# A nanobody against a Porphyromonas macro domain-containing protein

Target, a macro domain-containing protein from Porphyromonas: MTARQLPNGWQQLSDRSDSQYTPECISVLQENEIFIFGSNLLGRHMGGAARTAHRVFNAEMGVFEGLTGQAYALPTLDKDMHPVTPEALRASFHRLLLFVLDHSKLTFYLTEVGCGIAGWPIEDVRDLLWKAVRELSEEAYELRAMPTNLLIPKRFSKS

Starting nanobody: QVQLVESGGGLVQAGGSLRLSCVVSGSTFGIHFMGWYRQAPGKQRELVAAINRYDITEYVDSVKGRFTISKDNAKKTVYLQMNSLKPEDTADYFCNLLINVYTRISVWGQGTQVTVSS

Here is the predicted structure of the unmutated complex.
Amino acid sequence: MTARQLPNGWQQLSDRSDSQYTPECISVLQENEIFIFGSNLLGRHMGGAARTAHRVFNAEMGVFEGLTGQAYALPTLDKDMHPVTPEALRASFHRLLLFVLDHSKLTFYLTEVGCGIAGWPIEDVRDLLWKAVRELSEEAYELRAMPTNLLIPKRFSKS
Amino acid sequence: QVQLVESGGGLVQAGGSLRLSCVVSGSTFGIHFMGWYRQAPGKQRELVAAINRYDITEYVDSVKGRFTISKDNAKKTVYLQMNSLKPEDTADYFCNLLINVYTRISVWGQGTQVTVSS
């Protein structure tokens, strides 16, 4: 059996410095930088990171998933502002990762989505993110790698 | 079996205040999330304010600074303090309790009408 190797566009987290994780506060972005925030399924960006995404980074009201302006909406709450299911969150991470890999000229900053009003423990969201990584690449999962152009919260890097 | 009973609605002049209460009975299971919602005639139901098990709160922009959600765990009650009321706040107000995120079991109350006159 040949040794495992990373697919194109992935980087082991062990090769990252502390500055290659999402900062706790993001108030300004360069032109090619994208703010990933937790959204609800009606795209009502009411508070927390979602309010910042709308007011500062031009996230479009009514868009509950995907890139508008300099912000990427990742649904963590349903239309009634209840937390989405774990499977729905994992699926949204899967779609996010594919989008990030498809947009290698952009740099994406993932926030601690789902850990505010949605009420998910950090560990649960982290584990769902890594499950989505595994679905895309067993090798990336085993080597603890993320797309080169995706910064994640430091608390999502630890297993 | 979990039941929710809202109270505190009524008719009030603009600029006035009301305090809504939502009493939870029958629950012996953990509460993940509680919310106050409103629905005006011809409009979709919208979240007004929510509080989760970690006491993190959220508000719709139109009520920030005027409305406050709180809870009293001993009384199993969630409150919505509504100050500086406006005619556009007129609606049926409902509370909702999410009991289990995995099964998405939630309970709605029957609602309480709030009418704000100019």

The site lay mostly on target loops, around M46 and G47, from D78 to P86, and from C115 to P121. The binder's CDR2 faced target G116 to G119, its CDR3 ran along target H82 to P86, and its CDR1 reached both stretches. Numbering is sequential along each chain and follows no antibody scheme. All structures and binding outcomes here were computed, and none was measured.

## CDR1 and CDR3 at target H82

The first design, F to L at position 33 with L to F at position 98, was a keeper, predicted to bind the target better. In CDR1, the smaller L33 kept the old contacts with target H82 and I117 but gave up M81. In CDR3, F98 lay against target H82 and P83, as leucine had. An aromatic face may suit those two rings, but neither mutation was tested alone. This design became the parent sequence.

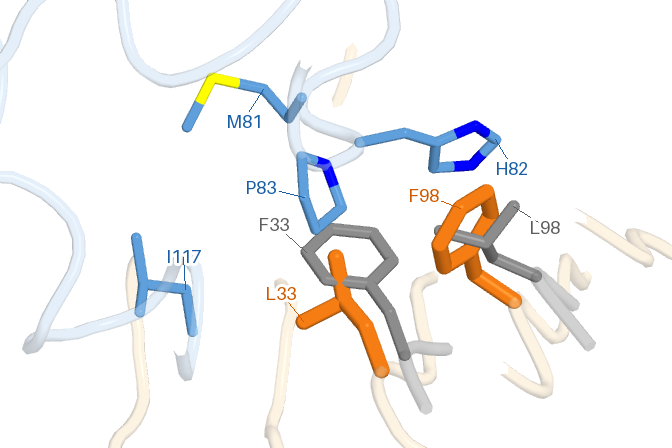
F to L at position 33 and L to F at position 98, with old side chains gray, new ones orange, and target M81, H82, P83 and I117 blue. These views use one predicted model apiece and draw its polar contacts as dashes; a bond that most other predictions lack is treated as absent in the text.

Following L to R at position 33 and T to S at position 57, the binder was predicted to bind more weakly. R33 traded contact with target H82 and I117 for a hydrogen bond to the M81 backbone, and S57 lost threonine's faint touch on I117. Binder N52 and Y54 also let go of target I117 and G119, respectively. Neither mutation was kept.

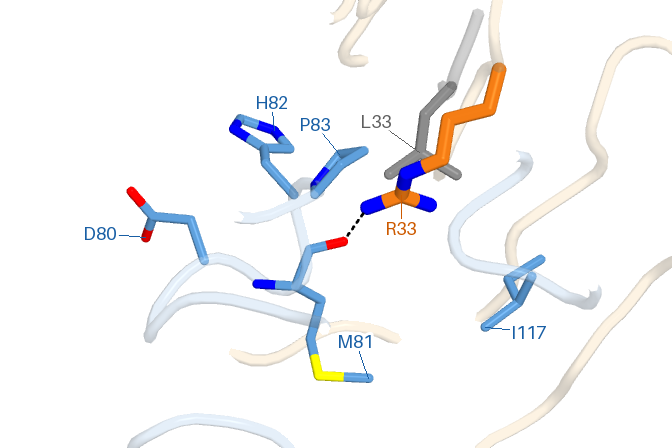
L to R at position 33, beside target D80 to P83 and I117.

## CDR2 along target C115 to G119

Looked at Y to R at position 54 with S to N at position 106. Predicted call: enhanced binding. Y54 had rested against target G119, whereas R54 hydrogen-bonded to the backbone of C115 and G116, and binder I56 gained contact with target I117. Position 106, in CDR3, only grazed target H82 before and after. The new hydrogen bonds were a plausible cause, though not an isolated one. Both mutations entered the parent sequence.

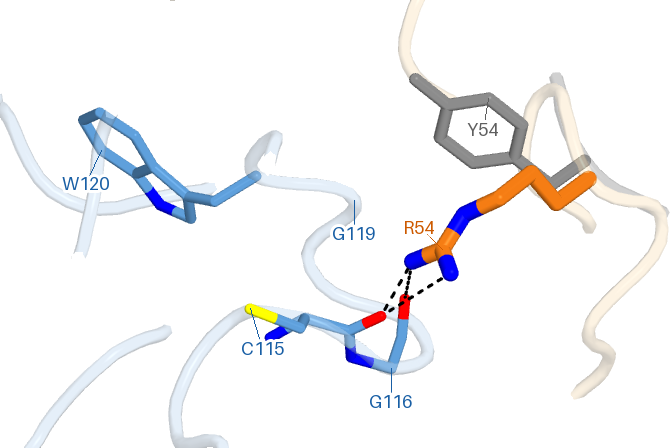
Y to R at position 54, beside target C115, G116, G119 and W120.

The binder was altered by T to I at position 57, and its modelled grip stayed about as it was. Both side chains merely brushed target I117, so the extra hydrophobic surface probably had little to rest on. The parent sequence kept T57.

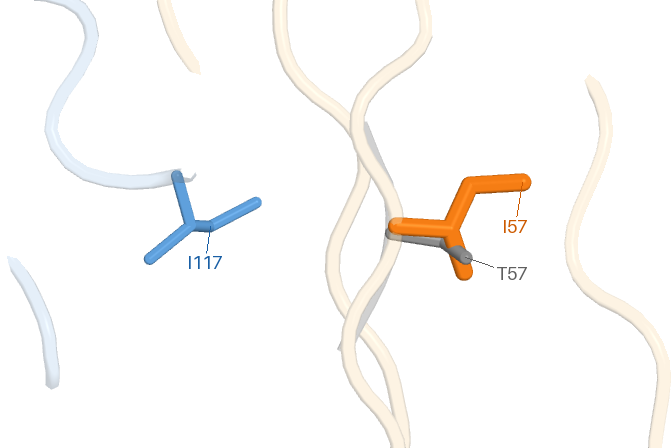
T to I at position 57, near target I117.

## Between the target's H82 and I117 loops

Predicted binding after R to Y at position 104 and N to G at position 106 was far weaker. In CDR3, R104 had hydrogen-bonded to the target P83 backbone and leaned on T85, while N106 had only skimmed H82. The variant could not be placed reliably on the target, so its contacts offered no explanation. Both mutations were discarded.

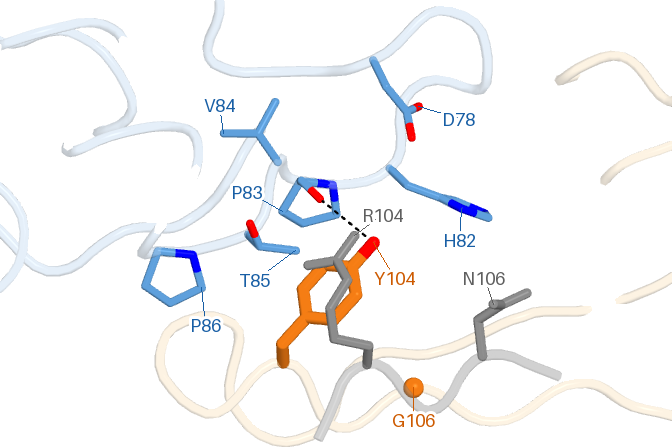
R to Y at position 104 and N to G at position 106, with target D78 and H82 to P86.

With L to R at position 33, this time alone, the binder was predicted to grip the target far worse. Leucine's packing against target H82 and I117 gave way to hydrogen bonds with the M81 and I117 backbones and contact with G119. Binder R104 gained a salt bridge to target D78, but binder N52 lost its hydrogen bond to target I117, and binder I56 its contact there. A long, charged side chain apparently fitted this largely nonpolar spot poorly, despite the new polar contacts. L33 stayed.

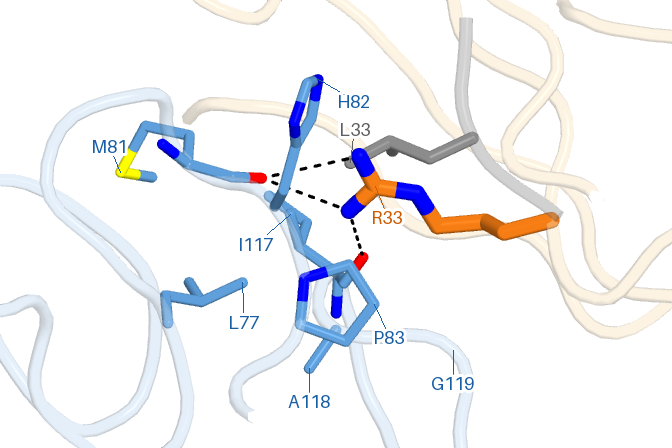
L to R at position 33, among target M81, H82, I117 and G119.

The variant with L to K at position 33 and E to Q at position 58 was a drop, computed to bind far worse. Both original residues had touched target I117, and no trustworthy pose emerged for their replacements. The result agreed with a dislike of positive charge at position 33, although the CDR2 mutation at 58 may have contributed.

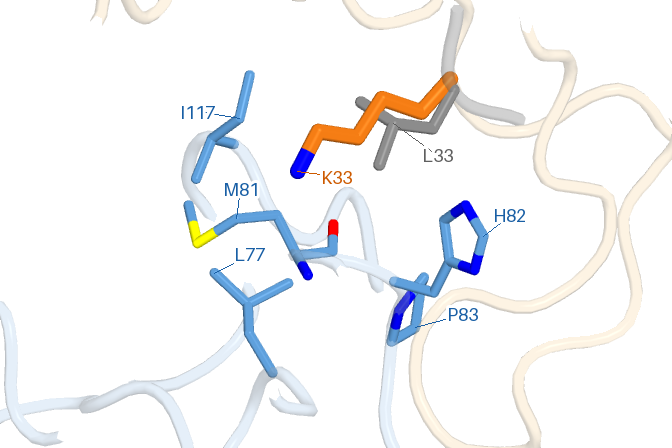
L to K at position 33, laid onto the earlier design's pose, with target L77, M81, H82, P83 and I117.

Following R to N at position 54 and F to R at position 98, the binder was expected to bind far more weakly. The design removed both the arginine that had bonded to the target backbone at C115 and G116 and the ring that had covered target H82 and P83. Its pose was too uncertain to show which loss mattered, and the parent sequence stood.

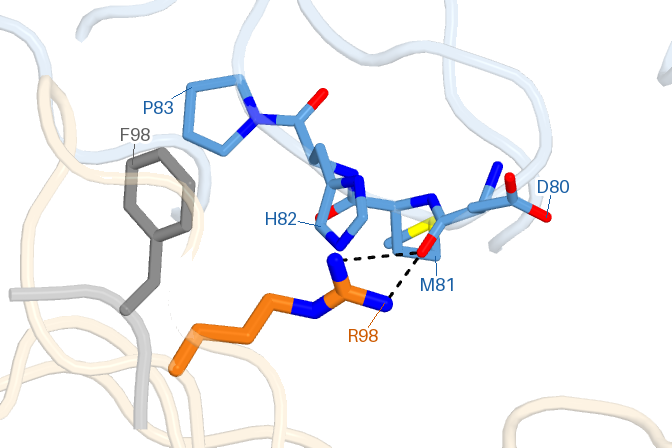
F to R at position 98, with target D80, M81, H82 and P83.

Looked at E to Y at position 58 with R to F at position 104. Predicted call: greatly reduced binding. Y58 added target M81 to its I117 contact, while F104 stayed against target T85 but had no side-chain donor for the P83 backbone. Binder N52 and I56 also lost their hold on target I117. Either mutation could have been responsible, and neither was carried forward.

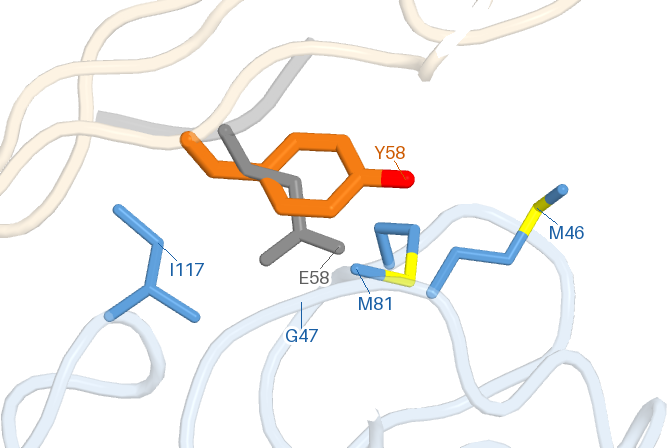
E to Y at position 58, beside target M46, G47, M81 and I117.

The binder was altered by L to T at position 33 and T to F at position 57, and its predicted grip loosened. The short, polar T33 lost target H82 and hardly reached I117, while F57 remained as marginal as threonine had been. Binder N52 and I56 again came away from target I117. An underfilled space at position 33 was one reading, but the paired mutation left that open. The design was set aside.

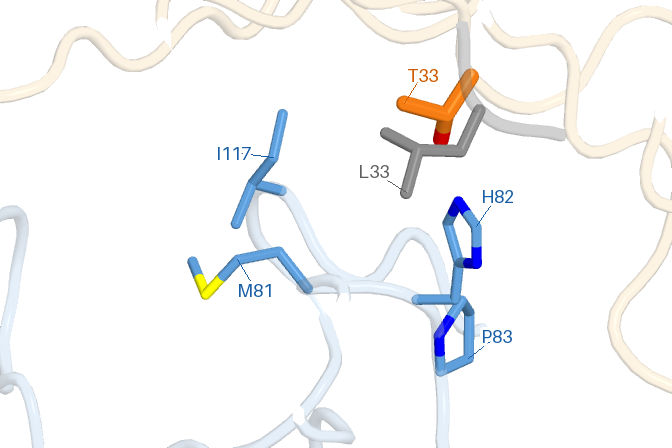
L to T at position 33, with target M81, H82, P83 and I117.

## The flanks at target T85 and M46

Computed binding after R to A at position 104 was weaker. Alanine made no lasting contact with the target, so the hydrogen bond to its P83 backbone and the packing against T85 were gone. This single mutation suggested that arginine's reach and polar tip were useful, in line with the tyrosine and phenylalanine designs. R104 was retained.

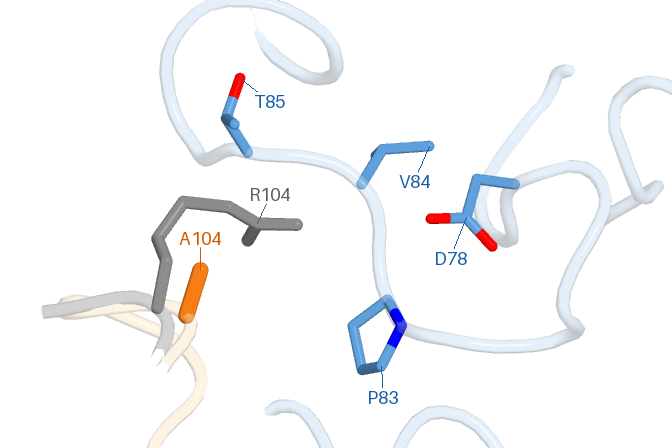
R to A at position 104, beside target D78, P83, V84 and T85.

With E to L at position 58, the binder gripped the target better in the prediction. Glutamate had touched target I117, and leucine reached M46 and G47 as well. Binder D61 gained a salt bridge to target R55, although binder N52 and I56 stopped packing against target I117. A medium-sized aliphatic side chain probably suited this greasy patch better than a carboxylate. L58 joined the parent sequence.

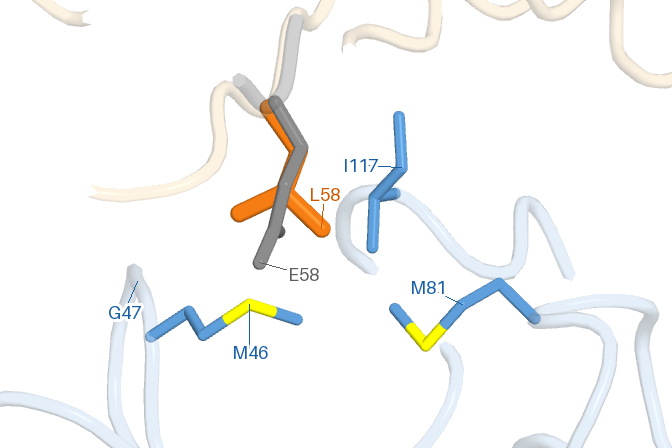
E to L at position 58, among target M46, G47, M81 and I117.

## CDR1 and CDR2 around target G119

The variant with H to Y at position 32 was a drop, predicted to bind worse. In CDR1, H32 had hydrogen-bonded to the target A118 backbone and sat against G119. Tyrosine lost the bond and kept only a glancing contact with G119, perhaps because its hydroxyl lay too far out to replace a ring nitrogen.

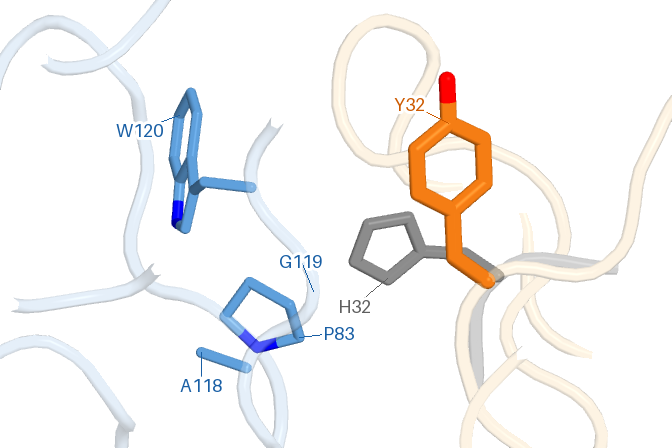
H to Y at position 32, with target P83, A118, G119 and W120.

Following R to Y at position 53, the binder was predicted to bind more strongly. In the parent sequence, this CDR2 arginine had no persistent target contact. Y53 both lay against target G119 and hydrogen-bonded to its backbone. Glycine leaves the main chain exposed, which may have given the flat ring a good seat. The mutation was carried forward.

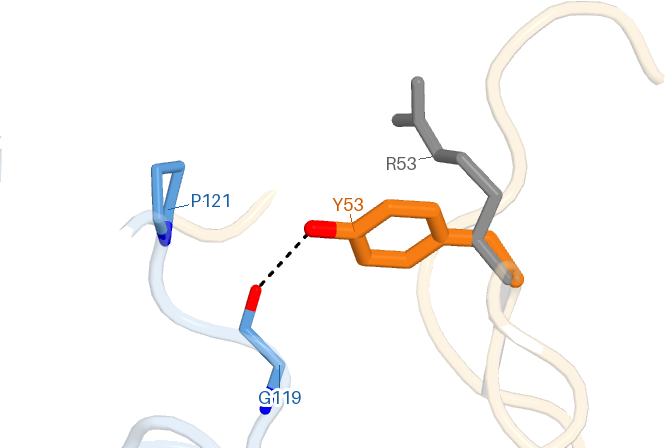
R to Y at position 53, beside target G119 and P121.

Looked at N to Y at position 52 with T to F at position 57. Predicted call: greatly reduced binding. N52 had hydrogen-bonded to the target backbone at G116 and I117, whereas Y52 bonded to the M81 backbone and pressed against I117. F57 made no stable contact. Binder L33 and A50 lost target I117 and binder Y53 lost its bond to target G119, though binder R104 gained one to the target V84 backbone. The bulky Y52 may have displaced the loop, but it was not tested alone. Both mutations were discarded.

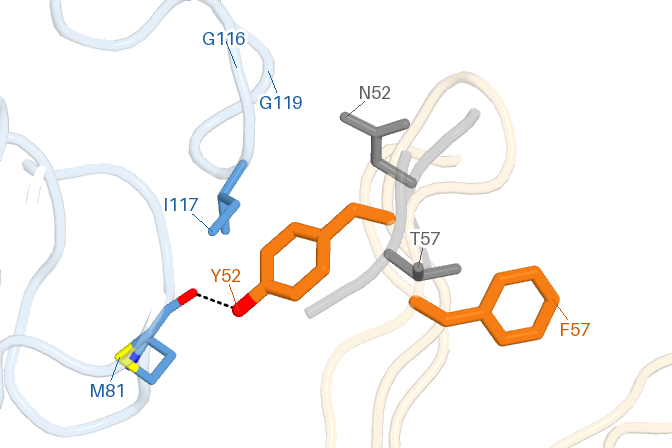
N to Y at position 52 and T to F at position 57, with target M81, G116, I117 and G119.

## The whole interface

The best design carried L33, Y53, R54, L58, F98 and N106. It was predicted to bind far better than the starting nanobody, with a confidently modelled interface.

Its sequence: QVQLVESGGGLVQAGGSLRLSCVVSGSTFGIHLMGWYRQAPGKQRELVAAINYRDITLYVDSVKGRFTISKDNAKKTVYLQMNSLKPEDTADYFCNLFINVYTRINVWGQGTQVTVSS

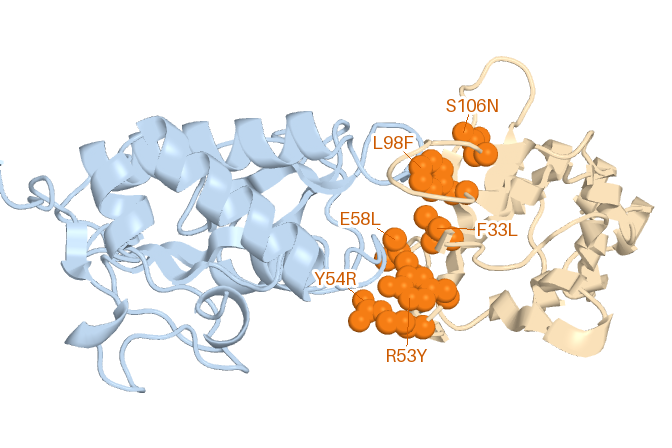
The final complex, with the target pale blue, the binder pale orange, and side chains that differ from the start as orange spheres.

The predictions favored moderate hydrophobic side chains around target I117, with leucine at binder positions 33 and 58, the latter also covering target M46 and G47. Along the target backbone from C115 to G119, they favored well-placed hydrogen-bonding groups: binder H32, a compact N52, an aromatic Y53 and a long R54. On the other loop, they favored binder F98 against target H82 and P83, and binder R104 reaching target D78, P83 and T85. The gains with L33, F98, R54 and N106 came in pairs, so their individual shares remained unknown.

The predictions argued against arginine at binder position 33, tyrosine at 32 and alanine at 104. Paired mutations also cast doubt on lysine or threonine at 33, tyrosine at 52, arginine at 98 and aromatic rings at 104. Position 57 stayed peripheral, and no design that changed it improved predicted binding.